Designing a minibinder against a YwpF-like protein

The target is a YwpF-like family protein from Bacillaceae. Its binding site lies mostly on β-strands, where hydrophobic side chains sit alongside acidic and basic ones. The binder is a helical minibinder of 68 residues.

Target sequence: MKTFKLVSLQVVEDDSLVDIELEDGLIINQEDDISKWLLEAYINNSYLNYFQQLSNKGDDITVQVVITKKENSPAAFLTKIVTIKQLTDHISILFEGKLMKTNYDYAEIVLKRLISQGLSGEELLKEFKTLVRSKPQMTAAKNE

Starting binder: QSLEELAERFVSILKVLYKDFFERNPELEKEFYEEVLEFLEEMEDEGYPTEELFDMVVKVFERFRARQ

Structure prediction before any mutation:
Amino acid sequence: MKTFKLVSLQVVEDDSLVDIELEDGLIINQEDDISKWLLEAYINNSYLNYFQQLSNKGDDITVQVVITKKENSPAAFLTKIVTIKQLTDHISILFEGKLMKTNYDYAEIVLKRLISQGLSGEELLKEFKTLVRSKPQMTAAKNE
Amino acid sequence: QSLEELAERFVSILKVLYKDFFERNPELEKEFYEEVLEFLEEMEDEGYPTEELFDMVVKVFERFRARQ
């Protein structure tokens, strides 16, 4: 088991990011199953209703996180909530999930956007290639 | 955050990862202490008092075992 600090957490809802005010957090990988990750968020108990509703839906929850240092690149995980532990003034949310291939998800978002803009044929292909080859947009508050 | 809360967060994670720890599997006892040591190394870098944290982790872990 390898333990790291979780320093930033965003929940992906539709095409937007919901910033979670993370007070503390841990991310853990079992070294013998590198595809499985546990993400733990220590947050104010005001988030309880929000995460209970997400958990009750039973859908997979995509999260975008920054690990170890806030200047690191974000990573996306496809997760489910496994526990919501109530503490005194805080809750501890435990997610279990897998690292996503961000290139595929980014490419799908780009394609949907270009189609909604009315692009087709050669124009669509040209703009798609241009956007997919650029670095993914980072929408979370990152410091440089 | 108290050291007890931090230890409870960590032990709760271990409960999900290694349910056999809570079933007293002797083969996993070494793995438990290895995971605790790795956790303590990360917390030391964050400035926590590691000896006191270790004692609290053990206390919380034994409390979970006693409930079984």

Computation, not experiment, underlies every structure and every effect on binding reported here. Each variant is made from, and compared with, the best design so far, called the parent sequence. Residues belong to the binder unless marked as the target's.

1. R9D, E35D and E42D: by prediction, probably a far worse binder. In the parent sequence, R9 on helix 1 forms salt bridges with target D24 and E40 and lies against target Y42 and L87. On helix 3, E35 meets target M1, and E42 meets target F4 and K5. The variant cannot be placed reliably on the target. An aspartate facing two acids is a plausible cause, though the three edits are not separated.

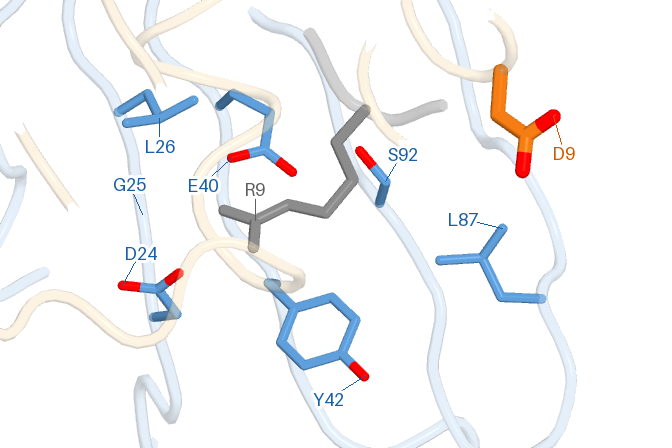
R9D, overlaid on the parent's pose near target D24, E40 and Y42, with the old side chain gray, the new one orange and target residues blue. In every panel, a dashed line is a polar contact in that particular model; the text follows the consensus of the predictions, so the two can differ.

2. The edits are L6K, S12K and V16L. Predicted verdict: neutral, so the parent sequence stays. All three lie on helix 1. K6 turns a glancing contact with target D24 into a salt bridge, while K12 loses the serine's faint contact with target K85. V16 sits against target L38 and L94, whereas the longer leucine only grazes target V82 and L94. Better charge pairing may offset poorer packing.

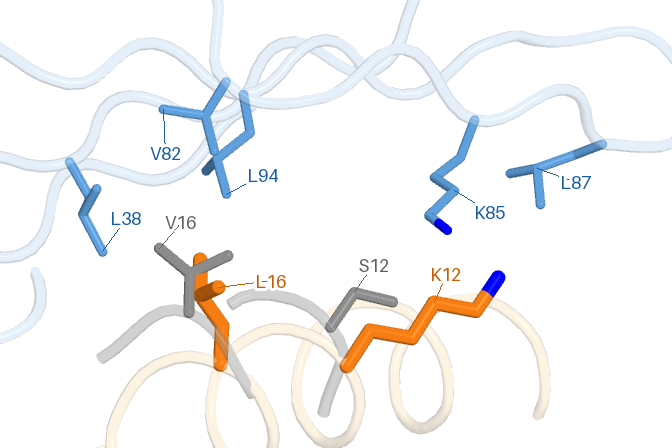
V16L and S12K, with target L38, V82, K85 and L94.

3. With E5A, L6F and R9D, the modelled association with the target seems to deteriorate sharply. Alanine cannot make E5's hydrogen bond to target Y42, F6 puts a ring near target D24, and D9 again reverses the charge facing target D24 and E40. No dependable binding arrangement emerges. R9D, shared with variant 1, is the leading suspect.

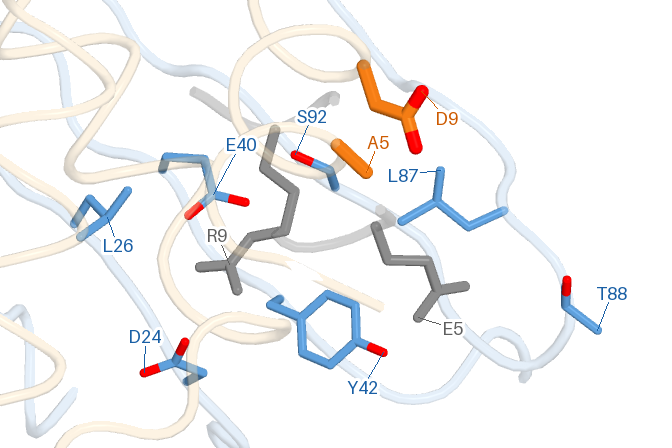
R9D and E5A, overlaid on the parent's pose near target D24, E40, Y42 and L87.

4. With L14A, E38R and E42R, the binder is predicted to bind about as tightly, and the edits are dropped. A14 gives up a marginal contact with target M1. R38 removes an acid from the vicinity of target E31 but finds no lasting partner, and R42 trades packing against target F4 and K5 for a brush with target T3. Elsewhere, E8 gains a salt bridge to target K85. The original side chains seem dispensable, unless such shifts compensate for them.

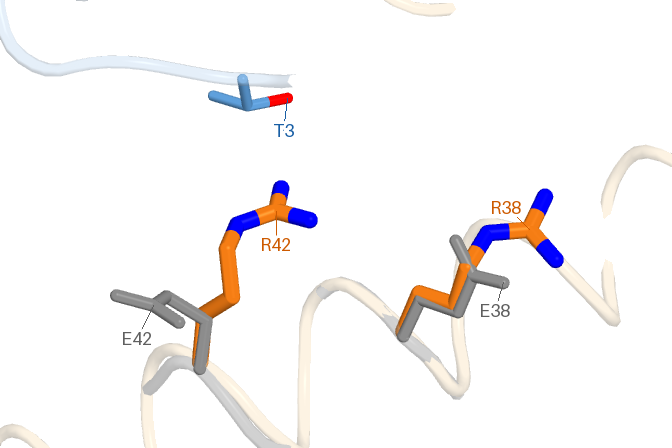
E42R and E38R, with target T3 and the parent overlaid on the variant's pose.

5. For the R9K, L17R and E35P variant, computed binding shows a large loss relative to the parent sequence. Its position on the target is uncertain, and any of the edits could be responsible. Lysine shortens the side chain that bridges target D24 and E40. R17 puts a charge where leucine meets target M1, Q30 and L38, and proline may distort helix 3.

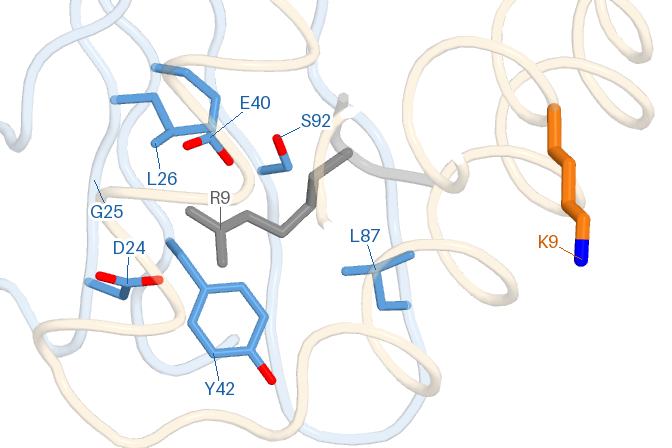
R9K, overlaid on the parent's pose near target D24, E40, Y42 and L87.

6. R9K, I13M and E35W: expected to be a much worse binder. I13, on helix 1, nestles against target L26, I28 and E40, and methionine replaces it with a more flexible chain. Tryptophan adds bulk beside target M1. The complex is again too uncertain for new contacts to be read, and R9K is the edit shared with variant 5.

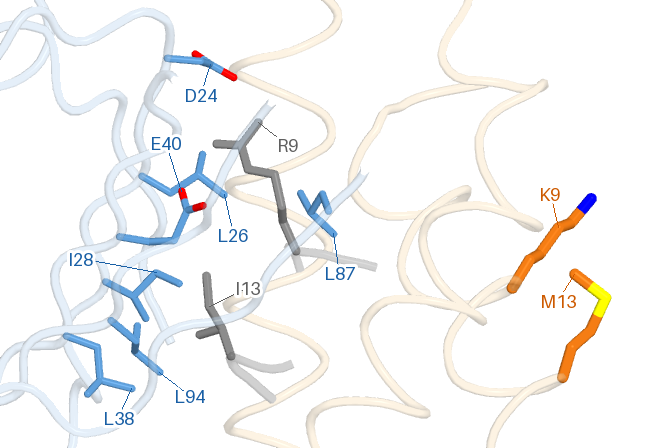
R9K and I13M, overlaid on the parent's pose near target D24, L26, I28 and E40.

7. The edit is E51D. Predicted verdict: a large gain, making this the parent sequence. Position 51, on helix 4, has no persistent contact with the target before or after the acid is shortened. Elsewhere, I13 leaves target L26 and gains target L38 and L94. The binder may settle slightly differently, but the contacts do not explain so large an effect.

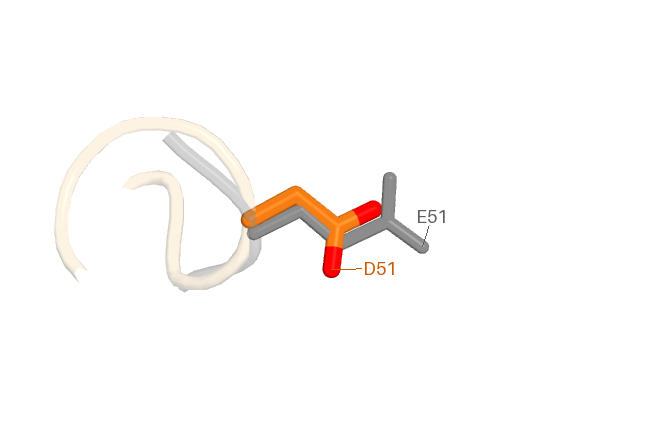
E51D, with no target residue close enough to draw.

8. With E5N, E42T and E46Y, the modelled association seems to hold, and the parent sequence stays. N5 keeps the hydrogen bonds to target Y42 and the backbone of target T88, suggesting that position 5 needs no charge. T42 hydrogen-bonds to target T3. Y46, in a loop, bonds to that residue's backbone and rests against target F4 and K5. These additions bring no net benefit, perhaps because other contacts lapse, including that of I13 with target I28.

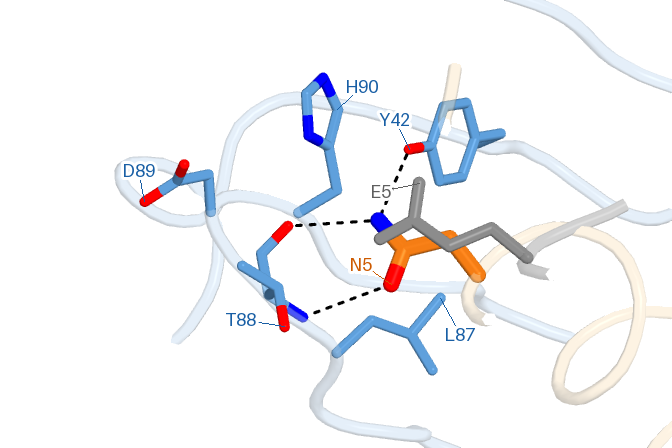
E5N, with target Y42, L87 and T88.

9. With L17I, the binder is predicted to bind less tightly. Both isomers contact target Q30 and L38 from helix 1. However, I13 loses target L38, and E35 loses a hydrogen bond to the backbone of target M1. Isoleucine branches closer to the backbone and may fit less well, so hydrophobicity alone seems insufficient here.

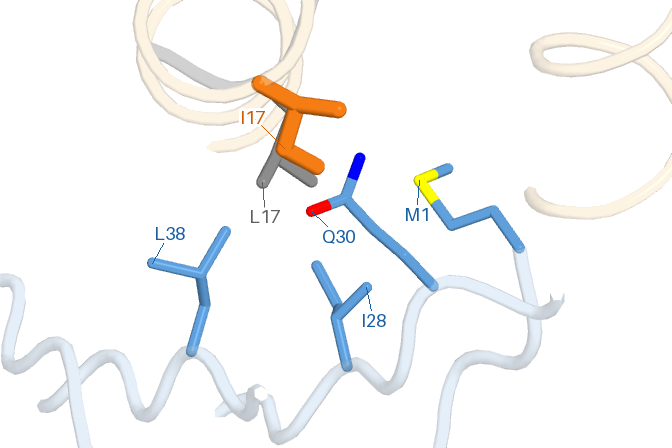
L17I, with target M1, I28, Q30 and L38.

10. For the L17N variant, computed binding shows a loss relative to the parent sequence. Asparagine still reaches target Q30 and L38 and adds a hydrogen bond to the former, but I13 parts from target L38 and L94. The new bond probably does not repay the cost of placing a polar amide beside a hydrophobic patch.

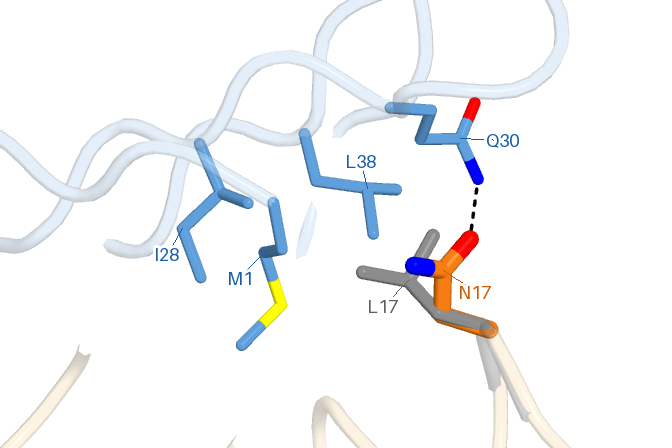
L17N, with target M1, I28, Q30 and L38.

11. R9K alone: by prediction, a far worse binder. Lysine keeps the positive charge, yet the binder finds no well-defined placement. Arginine's longer reach and flat guanidinium group probably let it bridge target D24 and E40 while lying against target Y42, which lysine's single amine would struggle to do. This edit could by itself account for variants 5 and 6.

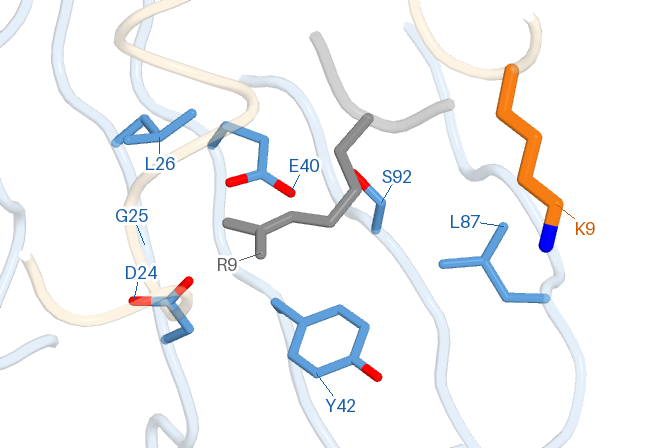
R9K, overlaid on the parent's pose beside target D24, L26, E40 and Y42.

12. The edits are R9D, L14V and F39W. Predicted verdict: a large loss. In the parent sequence, L14 on helix 1 contacts target M1, and F39 on helix 3 just reaches target L26. The variant gives no trustworthy complex. Repulsion between D9 and target D24 and E40 is a likely cause, so little can be said about the other edits.

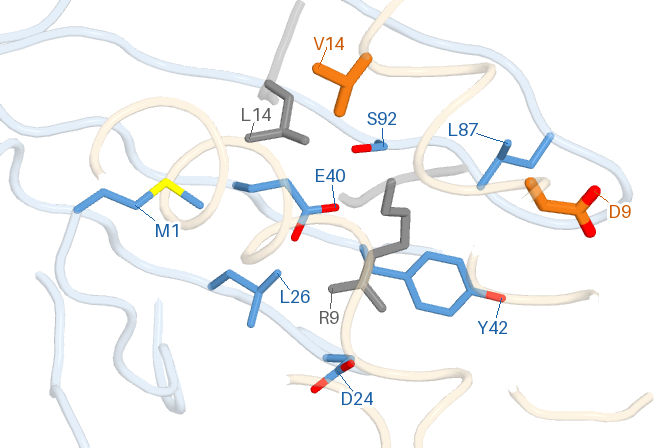
R9D and L14V, overlaid on the parent's pose near target M1, D24 and E40.

13. With S12N, the modelled association seems to deteriorate greatly. Serine only brushes target K85, whereas asparagine presses against it and hydrogen-bonds to target T83. Meanwhile R9 loses target L87, I13 loses target L38, and E46 loses target K5. The amide may make its local contacts at the expense of the wider fit. Size alone is an unlikely cause, since lysine is tolerated here in variant 2.

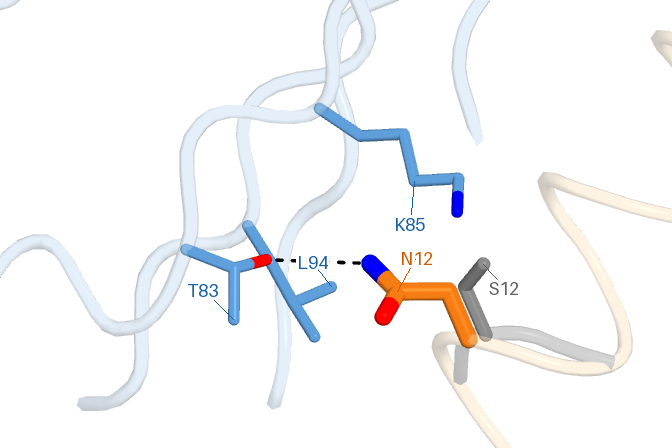
S12N, with target T83, K85 and L94.

14. With R9Y, F10Y and F64I, the binder is predicted to bind far less tightly. Y9 offers a flat ring but no positive charge for target D24 and E40. Y10 adds a hydroxyl to a ring that contacts target M1, and I64, on helix 4, replaces a ring that skims target K85. The binding arrangement is unresolved, most plausibly because the arginine is gone.

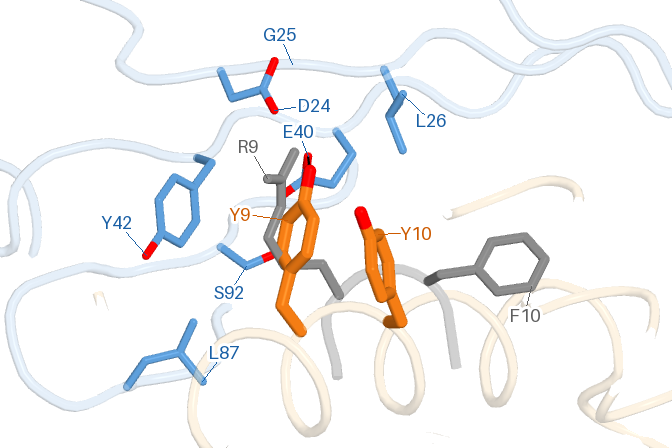
R9Y and F10Y, with target D24, L26, E40 and Y42.

15. For the E5D, S12T and E46K variant, computed binding shows a large gain, and it becomes the parent sequence. The shorter D5 keeps the hydrogen bond to target Y42 and now packs against it, but loses the bond to target T88. T12 reaches target L94, plausibly through its added methyl group, and K46 gives up contact with target K5. E8 gains a salt bridge to target K85 and F10 meets target L26, although both also happen in the neutral variant 8. The T12 contact is an appealing explanation, but no variant isolates it.

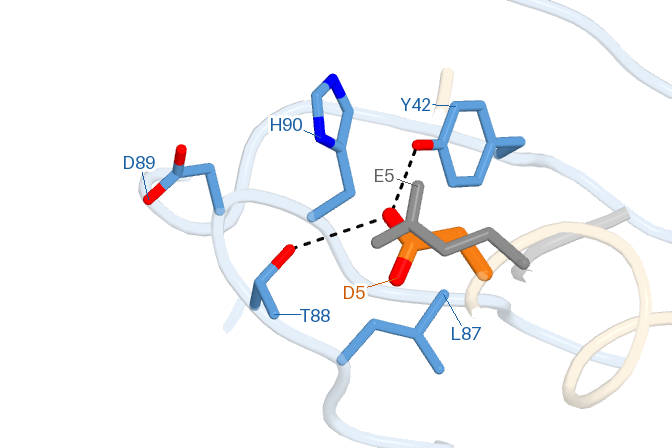
E5D, with target Y42, L87 and T88.

16. D5K: by prediction, probably a neutral change, and it is not kept. Lysine loses the hydrogen bond to target Y42 and only skirts target Y42, L87, T88 and D89. E8 loses its salt bridge to target K85, while D55 gains a hydrogen bond to the backbone of target T3. Position 5 appears to tolerate either charge.

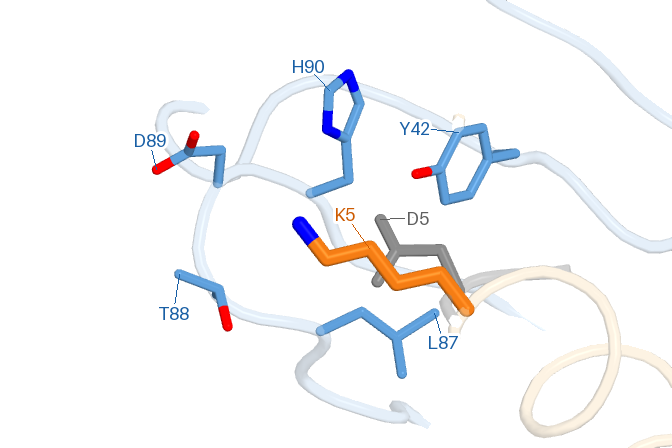
D5K, with target Y42, L87, T88 and D89.

The best design overall is variant 15, which carries E5D, S12T, E46K and E51D. It is predicted to bind far better than the starting binder, and its interface is modelled with confidence.

Final binder: QSLEDLAERFVTILKVLYKDFFERNPELEKEFYEEVLEFLEEMEDKGYPTDELFDMVVKVFERFRARQ

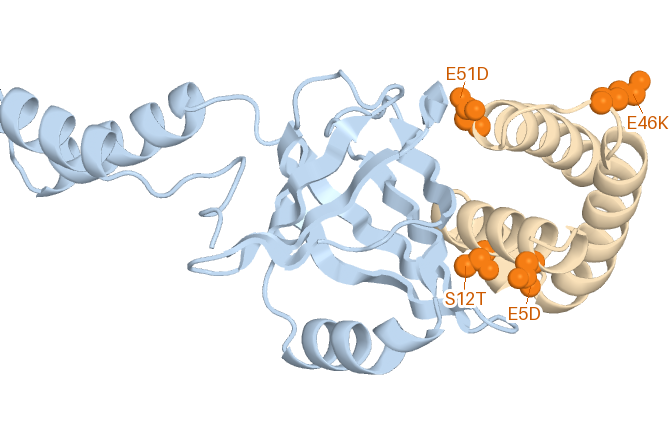
The final complex, with the target pale blue, the binder pale orange and side chains that differ from the start as orange spheres.

Above all, the predictions favor arginine at binder position 9, paired with target D24 and E40. Every variant that replaces it fares far worse, even when lysine is the only change. Further along helix 1, they favor hydrophobic packing around target L38 and L94, supplied by I13, V16 and L17, with leucine preferred to isoleucine or asparagine at 17. Position 12 holds threonine in the best design, and asparagine there is disfavored. Helix 4 completes the final interface: T50 hydrogen-bonds to target D24, D51 and D55 meet target T3, F54 covers target L26 and I28, and V58 meets target M1. Of these binder positions only 51 is tested, and aspartate is favored over glutamate.

Positions 5, 38, 42 and 46 appear to accept varied side chains. The predictions argue against disturbing R9, reshaping L17, or adding hydrogen bonds at the cost of the hydrophobic fit of helix 1.